Researcher: The target is the rubrerythrin diiron-binding domain-containing protein from Thermococcus, and the binder is a nanobody.
Target sequence: MVIDVDIIQDVEILLKNLNGYELLSYAICNEKCGAETYEWLAKRVEGMLADEFLQLAGEKRKHAAQMSELFERLYPGMKPLEFNAPPLDTLPVCTEMMRVGDVENALALALISEAMGRDIYRKLQRMAGDEEVATLFGELAAIKENAYERLLKLYNEVIGE
Starting nanobody, numbered sequentially like the target: DVQLVESGGGSVQAGGSLRLSCAASGRTSSTNTVAWFRQAPGKEREFVVAISKKIGLTSYADSVKGRFTISVDNAKDTVYLQMNSLKPEDTAVYYCAAVSSSGNGPFSPPYWGLGTQVTVSS

Predicted starting complex, target first:
């Protein structure tokens, strides 16, 4: 397992009492940073692997746009919190992506990003009072779980043979 | 059960400064995120700035960036808005709002204060 258990625990602690404005702001940042990581990966592999990473990047950019639209609906006139890169030291996915120098570490950070996204959307789902909004977050959480599984297969292909 | 009280409004000449306060009482654990909005006569309410007290991140409207600064005094459960280089266009009623994580989840309407008048004369 490439994912650091201490990093996952730190993210859960950071998310523990965040409100929806904070969580949704972070989700938008996580999707954008994750897309950049997949784009970085696509430039460093060839063939079908590169195509798969570009597809994953496109999915994350769609989700960022979708969450930005939802944000405007839920918090009219407000702007998402600014997660500066660097140094957003308390949100390890964005910070670690700025320091990535090799494919294995980029894949590990991408796995963490998908797991974090899943957990963020599940938390937002439980917090939502509107059934339609809760369903949307549940669907996004499921999409992140699927992306995590796809990425784990790609990870094994890149380093495992 | 969160009450927000704004203070520090008043009249000032262009180029001057004012500091607004937003004091929270009641269940202050639901005031982790505080925002300032303003509404000029005949205009819609406009976002000014937000801060997440727990993680220290901010977001400023472009029209106030570099002139306004938000800060927090956790001991007093008070958020401050320092307004420098004030312009007549900053004339408005300023409201603080707290984005709550309690109640019906992340999408509950914020708690609003009653507002404090800021008037900037040319």
């Amino acid at each position: 397992m490439v994912i650091d258990v201490d990093i996952i625990q730190d993210v859960e602690i950071l998310l523990k009492n965040l409100n929806g404005y904070e969580l949704l702001s972070y989700a938008i940042c996580n999707e954008k940073c994750g897309a950049e990581t997949y784009e970085w990966l696509a430039k460093r592999v060839e063939g079908m692997l590169a195509d798969e990473f570009l597809q994953l990047a496109g999915e994350k950019r769609k989700h960022a746009a979708q969450m930005s639209e939802l944000f405007e609906r839920l918090y009219p006139g407000m702007k998402p919190l600014e997660f500066n890169a660097p140094p957003l030291d308390t949100l390890p996915v964005c910070t670690e992506m700025m320091r990535v120098g090799d494919v294995e570490n980029a894949l590990a950070l991408a796995l963490i990003s998908e797991a974090m996204g899943r957990d963020i959307y599940r938390k937002l789902q439980r917090m939502a009072g509107d059934e339609e909004v809760a369903t949307l977050f549940g669907e996004l959480a499921a999409i992140k779980e699927n992306a995590y599984e796809r990425l784990l297969k790609l990870y094994n292909e890149v380093i495992g043979e | 059960d969160v009450q927000l009280v704004e203070s520090g409004g008043g009249s000032v000449q262009a180029g001057g400064s004012l500091r607004l306060s937003c004091a929270a009482s009641g269940r202050t654990s639901s005031t982790n995120t505080v925002a300032w909005f303003r509404q000029a006569p005949g205009k819609e309410r406009e976002f000014v700035v937000a801060i997440s007290k727990k993680i220290g991140l901010t977001s400023y409207a472009d029209s106030v960036k570099g002139r306004f600064t938000i800060s927090v005094d956790n001991a007093k459960d008070t958020v401050y808005l320092q307004m420098n280089s004030l312009k007549p266009e900053d004339t408005a009623v300023y409201y603080c709002a707290a984005v709550s994580s309690s109640g019906n989840g992340p999408f509950s309407p914020p708690y609003w204060g009653l507002g404090t008048q800021v008037t900037v004369s040319s």
Structures and outcomes alike are computed, not measured: binding is predicted in silico, from a model's score for the interface. Trial 1 mutates the starting design, our first template, from L to F at position 57 in CDR2 and from P to G at position 106 in CDR3. What happens?

Modeller: The pair is favored by the calculation and becomes the new template. L57 rests against the target's L81 and F83; F57 keeps F83 and reaches the target's A85 and L88. At 106, the proline's backbone hydrogen bond to the target's Y75 and its contact with M127 fade to a light touch. The larger aromatic ring probably suits this greasy loop, but the trial doesn't separate the two mutations.

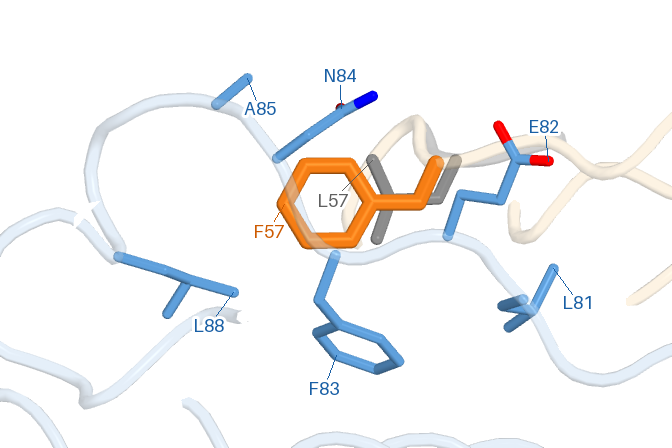
L to F at position 57, with the old side chain in gray, the new one in orange, and the target's L81, F83, A85 and L88 among the residues in blue. In every panel, a dashed line is a polar contact in that particular model; the description keeps to bonds found in a majority of the models.

Researcher: Trial 2 goes to T33 in CDR1 and S52 in CDR2: T to L at position 33, S to Q at position 52. How does that fare?

Modeller: It is predicted to be highly damaging, so the template stays. In the template, T33 hydrogen bonds to the target's N19 and E22 and lies against Y21, while S52 hydrogen bonds to E22. With both mutated, the model can't settle on a placement, leaving no new contacts to read. Leucine's side chain can't hydrogen bond, which may be part of the loss.

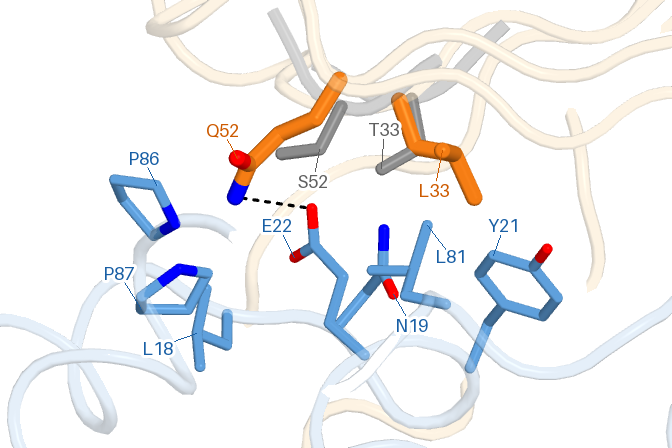
T to L at position 33 and S to Q at position 52, near the target's N19, Y21, E22 and L81.

Researcher: Trial 3 mutates A to T at position 50 in CDR2 and G to F at position 105 in CDR3. Does the template change?

Modeller: No, the calculation disfavors the pair. T50 still rests on the target's Y21, as A50 did. G105 only grazes the target's M127, A128 and G129, whereas F105 covers G20, L124, M127, A128 and F137, and its backbone hydrogen bonds to Y75. On contacts alone this looks like a gain, so they don't explain the result.

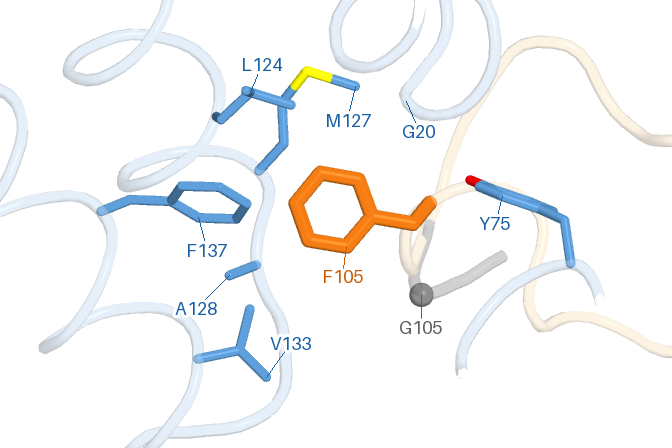
G to F at position 105, with the old binder laid onto the new pose, near the target's G20, L124, M127, A128 and F137.

Researcher: Trial 4 stays in CDR2, with I to E at position 55 and S to I at position 59. What is the prediction?

Modeller: Strongly damaging; the template is kept. I55 sits among the target's L14, L18 and F83, and S59's side chain hydrogen bonds to the backbone of the target's P80 while touching L81. The variant has no placement the model trusts. A negative charge at 55 is probably a poor match for that greasy pocket, though the change at 59 could matter as much.

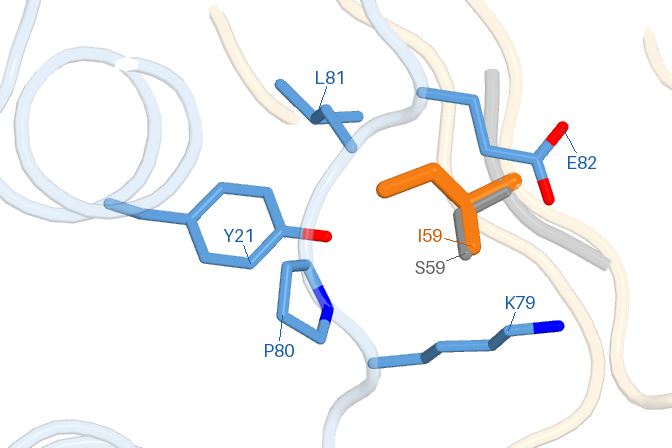
S to I at position 59, laid onto the earlier design's pose, near the target's K79, P80, L81 and E82.

Researcher: Trial 5 combines S to F at position 59 with G to Q at position 106. Is it tolerated?

Modeller: Far from it: the calculation strongly disfavors the pair, and the template holds. S59 again starts with its hydrogen bond to the backbone of the target's P80, and G106 merely brushes the target's G20, Y75 and M127. The mutated pair yields no reliable pose. Both new side chains are much larger than the old ones, so crowding is a plausible cause, at either position.

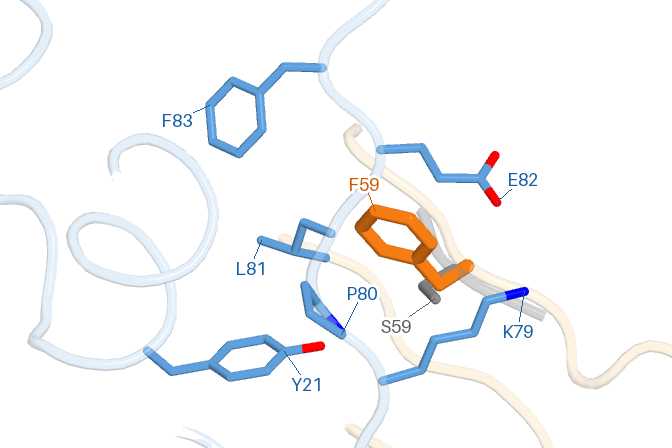
S to F at position 59, laid onto the earlier design's pose, near the target's K79, P80, L81 and F83.

Researcher: Trial 6 takes T to H at position 33 and S to D at position 59. Both replacements are polar. What does the model make of them?

Modeller: It predicts a large loss, and the template is unchanged. T33's hydrogen bonds to the target's N19 and E22, and S59's to the backbone of P80, belong to a pose the model no longer finds with confidence. Polarity alone evidently isn't enough for this pair. Each new side chain is bulkier, and aspartate adds a charge, so size or charge may be at fault.

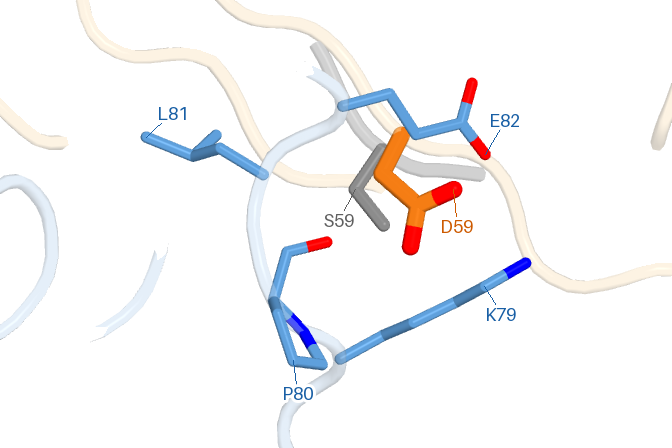
S to D at position 59, laid onto the earlier design's pose, near the target's K79, P80, L81 and E82.

Researcher: Trial 7 mutates S to G at position 52 and S to Y at position 59. Tyrosine keeps a hydroxyl. Does the pair hold up?

Modeller: No, it is predicted to be severely damaging, and the template remains. Glycine has no side chain to replace S52's hydrogen bond to the target's E22. Tyrosine could still hydrogen bond as S59 does to the backbone of P80, but it is far bulkier. The model again gives no dependable placement, so the contacts can't say which mutation costs more; the bulk at 59 is one likely contributor.

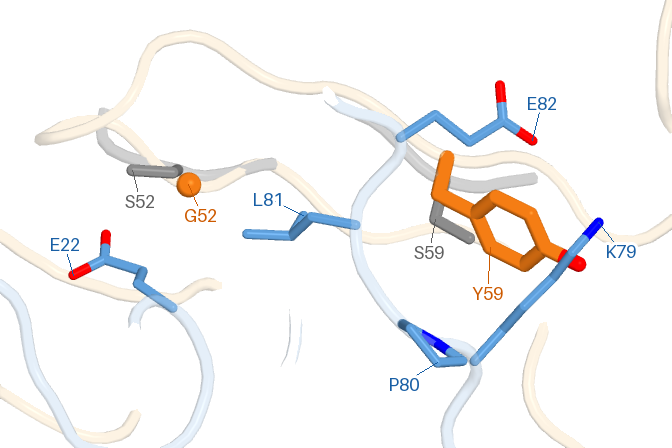
S to Y at position 59 and S to G at position 52, laid onto the earlier design's pose, near the target's E22, K79, P80 and L81.

Researcher: In trial 8, F goes to Y at position 57 and V to M at position 99 in CDR3. Where does that leave the template?

Modeller: Replaced: the pair is predicted to be advantageous and is carried forward. Y57 stays against the target's F83, swaps A85 and L88 for P87 and L91, and its side chain hydrogen bonds to the backbone of A85. V99 touches only the target's M78; M99 reaches Y21 and Y75 as well. N32 also gains a hydrogen bond to the target's E22. Tyrosine probably helps by staying aromatic while adding a polar group, but methionine's share is unknown.

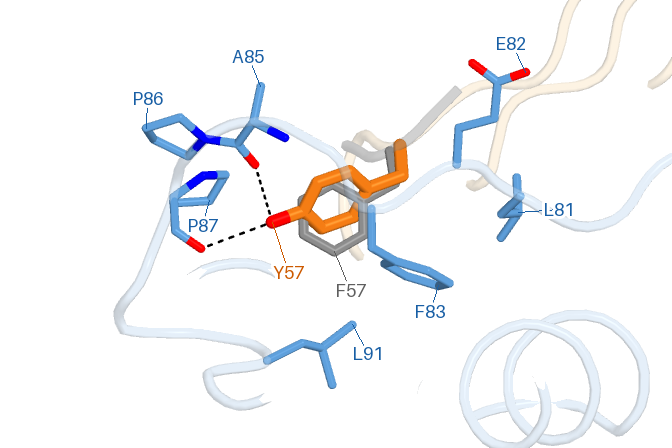
F to Y at position 57, near the target's F83, A85, P87 and L91.

Researcher: Trial 9 tests Y to L at position 57 with S to G at position 59. Is this better or worse than the template?

Modeller: Worse, by the calculation, so the template stands. L57 still meets the target's F83 and picks up L88, but loses P87, L91 and the hydrogen bond to the backbone of A85. G59 gives up S59's hydrogen bond to the backbone of P80 and its contact with K79. The loss of polar groups at both positions is a reasonable explanation, with no way to divide it.

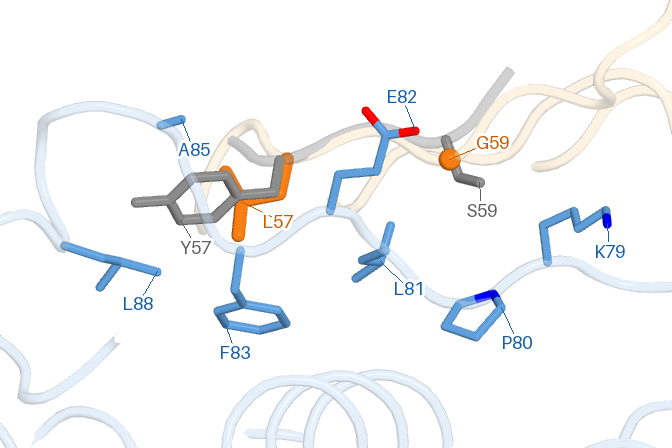
Y to L at position 57 and S to G at position 59, near the target's K79, P80, F83 and L88.

Researcher: Trial 10 moves along CDR3, with S to L at position 100 and F to Y at position 107. Any effect?

Modeller: Essentially none; the pair is predicted to be tolerated, and the template is kept. L100 loses the backbone hydrogen bond that S100 makes to the target's N19. F107 touches a broad greasy patch including the target's L74, L124 and F137, while Y107 keeps only Y75. Meanwhile, Y57 gains hydrogen bonds to the backbones of the target's P86 and L88, which may offset those losses.

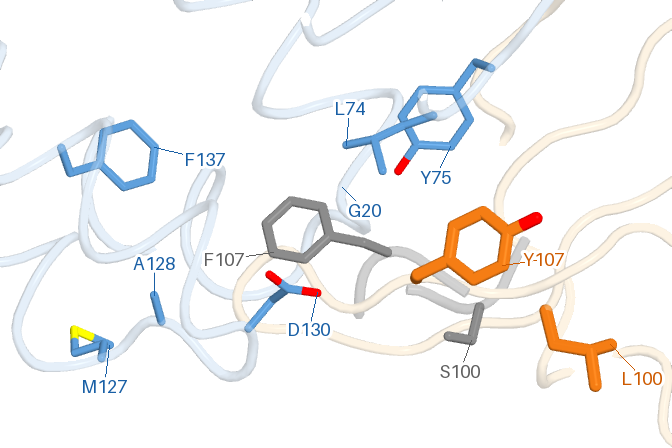
F to Y at position 107 and S to L at position 100, near the target's G20, L74, Y75 and F137.

Researcher: Trial 11 mutates G to P at position 105 and P to F at position 109, both in CDR3. What is the verdict?

Modeller: The calculation favors it, and this variant is the new template. G105 barely meets the target's M127, whereas P105 sits against G20, L124, M127, A128 and F137. P109 has no lasting contact; F109 lies on the target's M78. G103 also pairs with the target's G20, backbone to backbone, though M99 lets go of Y75 and M78. Added greasy surface at both positions probably helps. Yet F105 covered the same patch in trial 3 and lost, in an older template and beside a different mutation, so contact there is no guarantee.

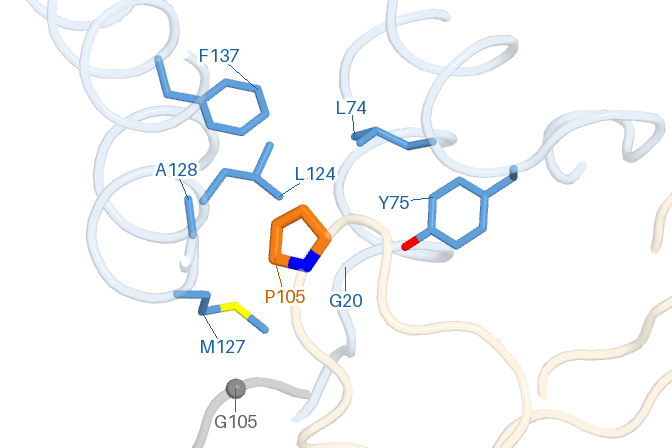
G to P at position 105, with the old binder laid onto the new pose, near the target's G20, L124, M127, A128 and F137.

Researcher: Trial 12 pairs S to T at position 100 with N to E at position 104. How does it compare?

Modeller: It comes out level with the template, which therefore stays. T100 keeps the backbone hydrogen bond to the target's N19. E104 loses N104's hydrogen bond to the backbone of M127 and only skims that residue. The backbone pairings of S101 with the target's N19 and of G103 with G20 go too, while F107 gains contact with G20, L74 and Y75. Gains and losses seem to balance.

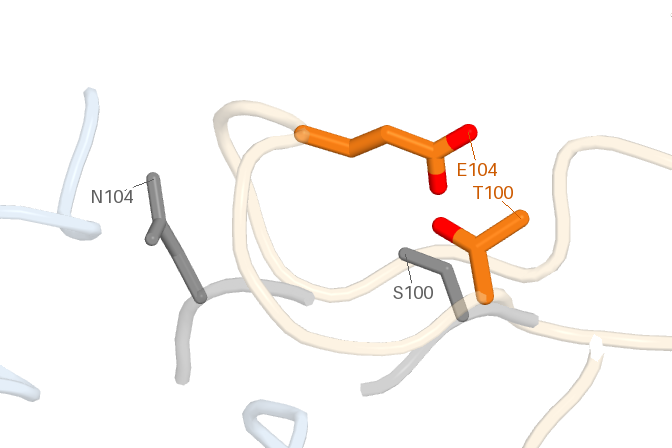
N to E at position 104 and S to T at position 100, with the old binder laid onto the new pose and no target residue close enough to be drawn.

Researcher: Trial 13 makes two isoleucines: T to I at position 31 in CDR1 and K to I at position 54 in CDR2. Does either matter?

Modeller: Together they make no real difference by the calculation, and the template is retained. Position 31 has no lasting contact with the target before or after. K54 only grazes the target's N17 and L18, while I54 settles against N17. S101 loses its backbone pairing with the target's N19. Position 31 probably sits too far from the target to count for much.

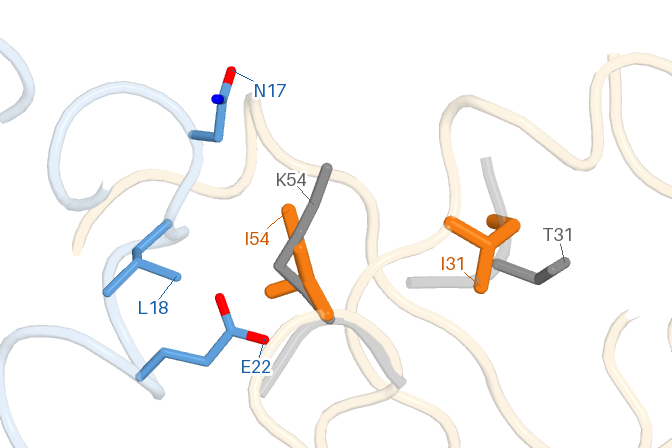
K to I at position 54 and T to I at position 31, near the target's N17, L18 and E22.

Researcher: Trial 14 repeats K to I at position 54, now with G to S at position 103 in CDR3. Is the result any different?

Modeller: It is again neutral, leaving the template in place. I54 rests against the target's L14 and N17. S103 loses the backbone pairing G103 makes with the target's G20, and S101 loses its own with N19. F107 gains contact with G20, L74 and Y75, which may compensate.

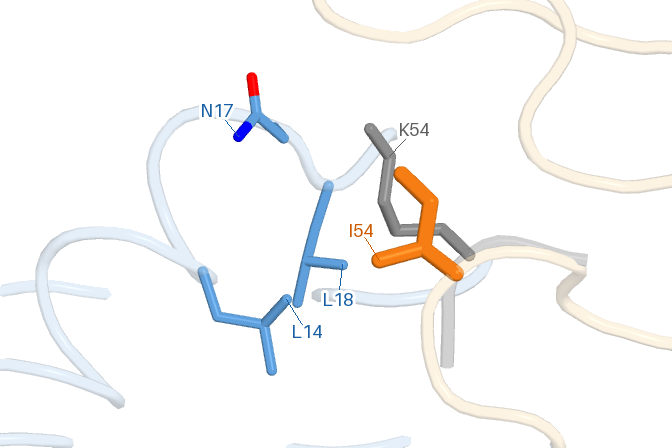
K to I at position 54, near the target's L14, N17 and L18.

Researcher: Trial 15 returns to CDR2, with S to R at position 52 and I to P at position 55. Arginine faces an acidic neighbor there. Does that pay off?

Modeller: No, the pair is predicted to be very damaging, and the template stays. R52 does form a salt bridge with the target's E22, replacing serine's hydrogen bond. But P55 leaves the target's L14, L18 and F83 for P87, and the whole binder settles differently, losing the G103 pairing with G20. The smaller proline probably fills the greasy pocket less well, though arginine's bulk may contribute.

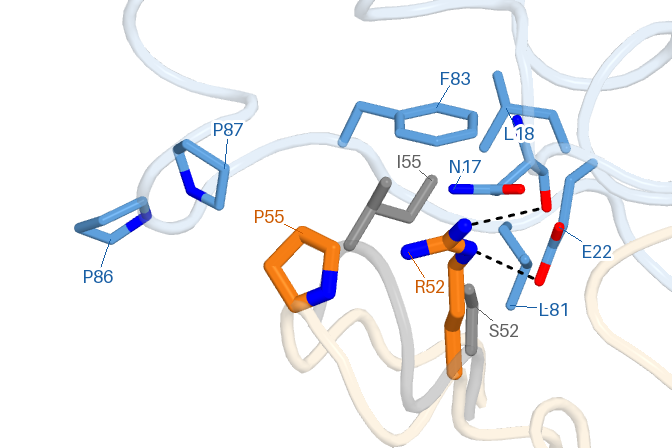
I to P at position 55 and S to R at position 52, near the target's L18, E22, F83 and P87.

Researcher: Trial 16 combines G to S at position 103 with F to R at position 109. What does the model predict?

Modeller: It disfavors the pair, so the template is unchanged. S103 again gives up the backbone pairing with the target's G20. R109 finds no lasting contact, where F109 lies on the target's M78; M99 moves onto M78 instead. Since G to S at 103 was tolerated in trial 14, suspicion falls on swapping a greasy ring for a charge at 109, but the partner mutation differed there.

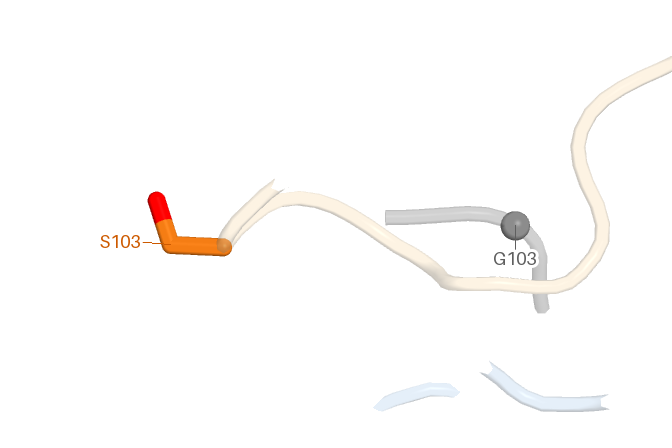
G to S at position 103, with the old binder laid onto the new pose and no target residue close enough to be drawn.

Researcher: Trial 17 tries S to A at position 52 and I to W at position 55. Does this pair do better or worse?

Modeller: Neither: it is predicted to be tolerated, with no gain, and the template remains. A52 loses the hydrogen bond to the target's E22 but still touches E22 and L81. W55 gives up L14, keeps L18 and F83, and adds E22, L81 and P87. The large aromatic ring may make up for the missing hydrogen bond.

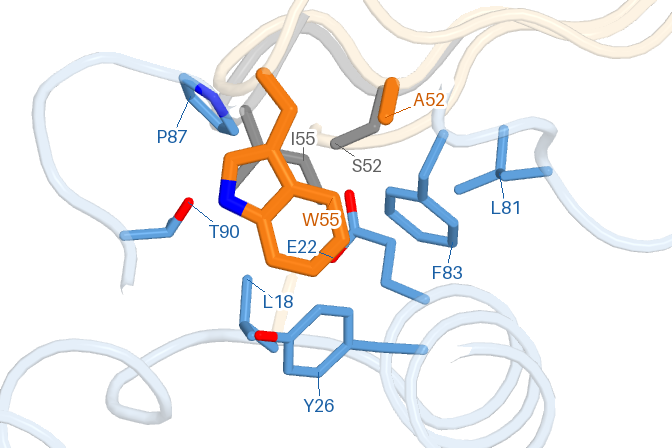
I to W at position 55 and S to A at position 52, near the target's L18, E22, L81, F83 and P87.

Researcher: Trial 18 mutates S to Y at position 52 and M to I at position 99. What comes of it?

Modeller: A large predicted loss, with the template kept. S52 holds its hydrogen bond to the target's E22, and M99 lies on Y21; after the mutations, the model offers no convincing placement. Tyrosine is much bulkier than serine, so crowding at 52 is a fair guess, but M99 changed too.

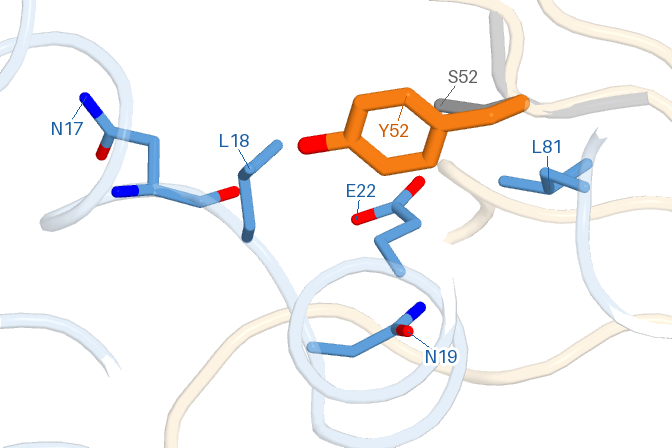
S to Y at position 52, laid onto the earlier design's pose, near the target's N17, N19, E22 and L81.

Researcher: Which design is best overall, and how does it differ from the start?

Modeller: The template set in trial 11. It is predicted to be far better than the starting design, with a confident computed interface. It carries L to Y at position 57, V to M at 99, G to P at 105, P to G at 106 and P to F at 109.
Final design: DVQLVESGGGSVQAGGSLRLSCAASGRTSSTNTVAWFRQAPGKEREFVVAISKKIGYTSYADSVKGRFTISVDNAKDTVYLQMNSLKPEDTAVYYCAAMSSSGNPGFSFPYWGLGTQVTVSS

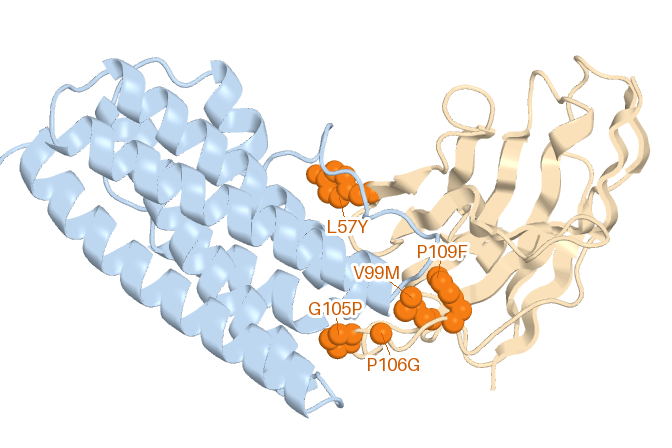
The whole final complex, with the target in pale blue, the binder in pale orange, and the side chains that differ from the start as orange spheres.

Researcher: What does this target want from a binder, then?

Modeller: The predictions favor greasy and aromatic side chains over its exposed greasy surface, framed by small polar ones. At 57, an aromatic that can also hydrogen bond suits the loop around the target's F83; both steps toward tyrosine came in favored pairs, and leucine in a disfavored one. Position 55 wants a large greasy group: isoleucine or tryptophan serves, while glutamate and proline appear only in badly losing pairs. In CDR3, proline at 105 and phenylalanine at 109 arrived together in a favored pair, and arginine at 109 is best avoided.

Serine looks best at 59, where every replacement lost, the larger ones heavily, though always beside another mutation. At 52, stay small: alanine was tolerated next to tryptophan 55, but glutamine, arginine, tyrosine and even glycine came in heavily losing pairs. Keep T33, which meets the target's N19, Y21 and E22; leucine and histidine both failed there, again in pairs.

Positions 31, 54, 100, 104 and 107 tolerated the changes tried, so they offer freedom more than gain. The framework's D62 and K65 form salt bridges with the target's K79 and E82, and F37 and F47 lie on M78. None of these was mutated, so keeping them is the cautious choice, not a tested one. Finally, more contact isn't always better: phenylalanine at 105 touched plenty and still came in a losing pair.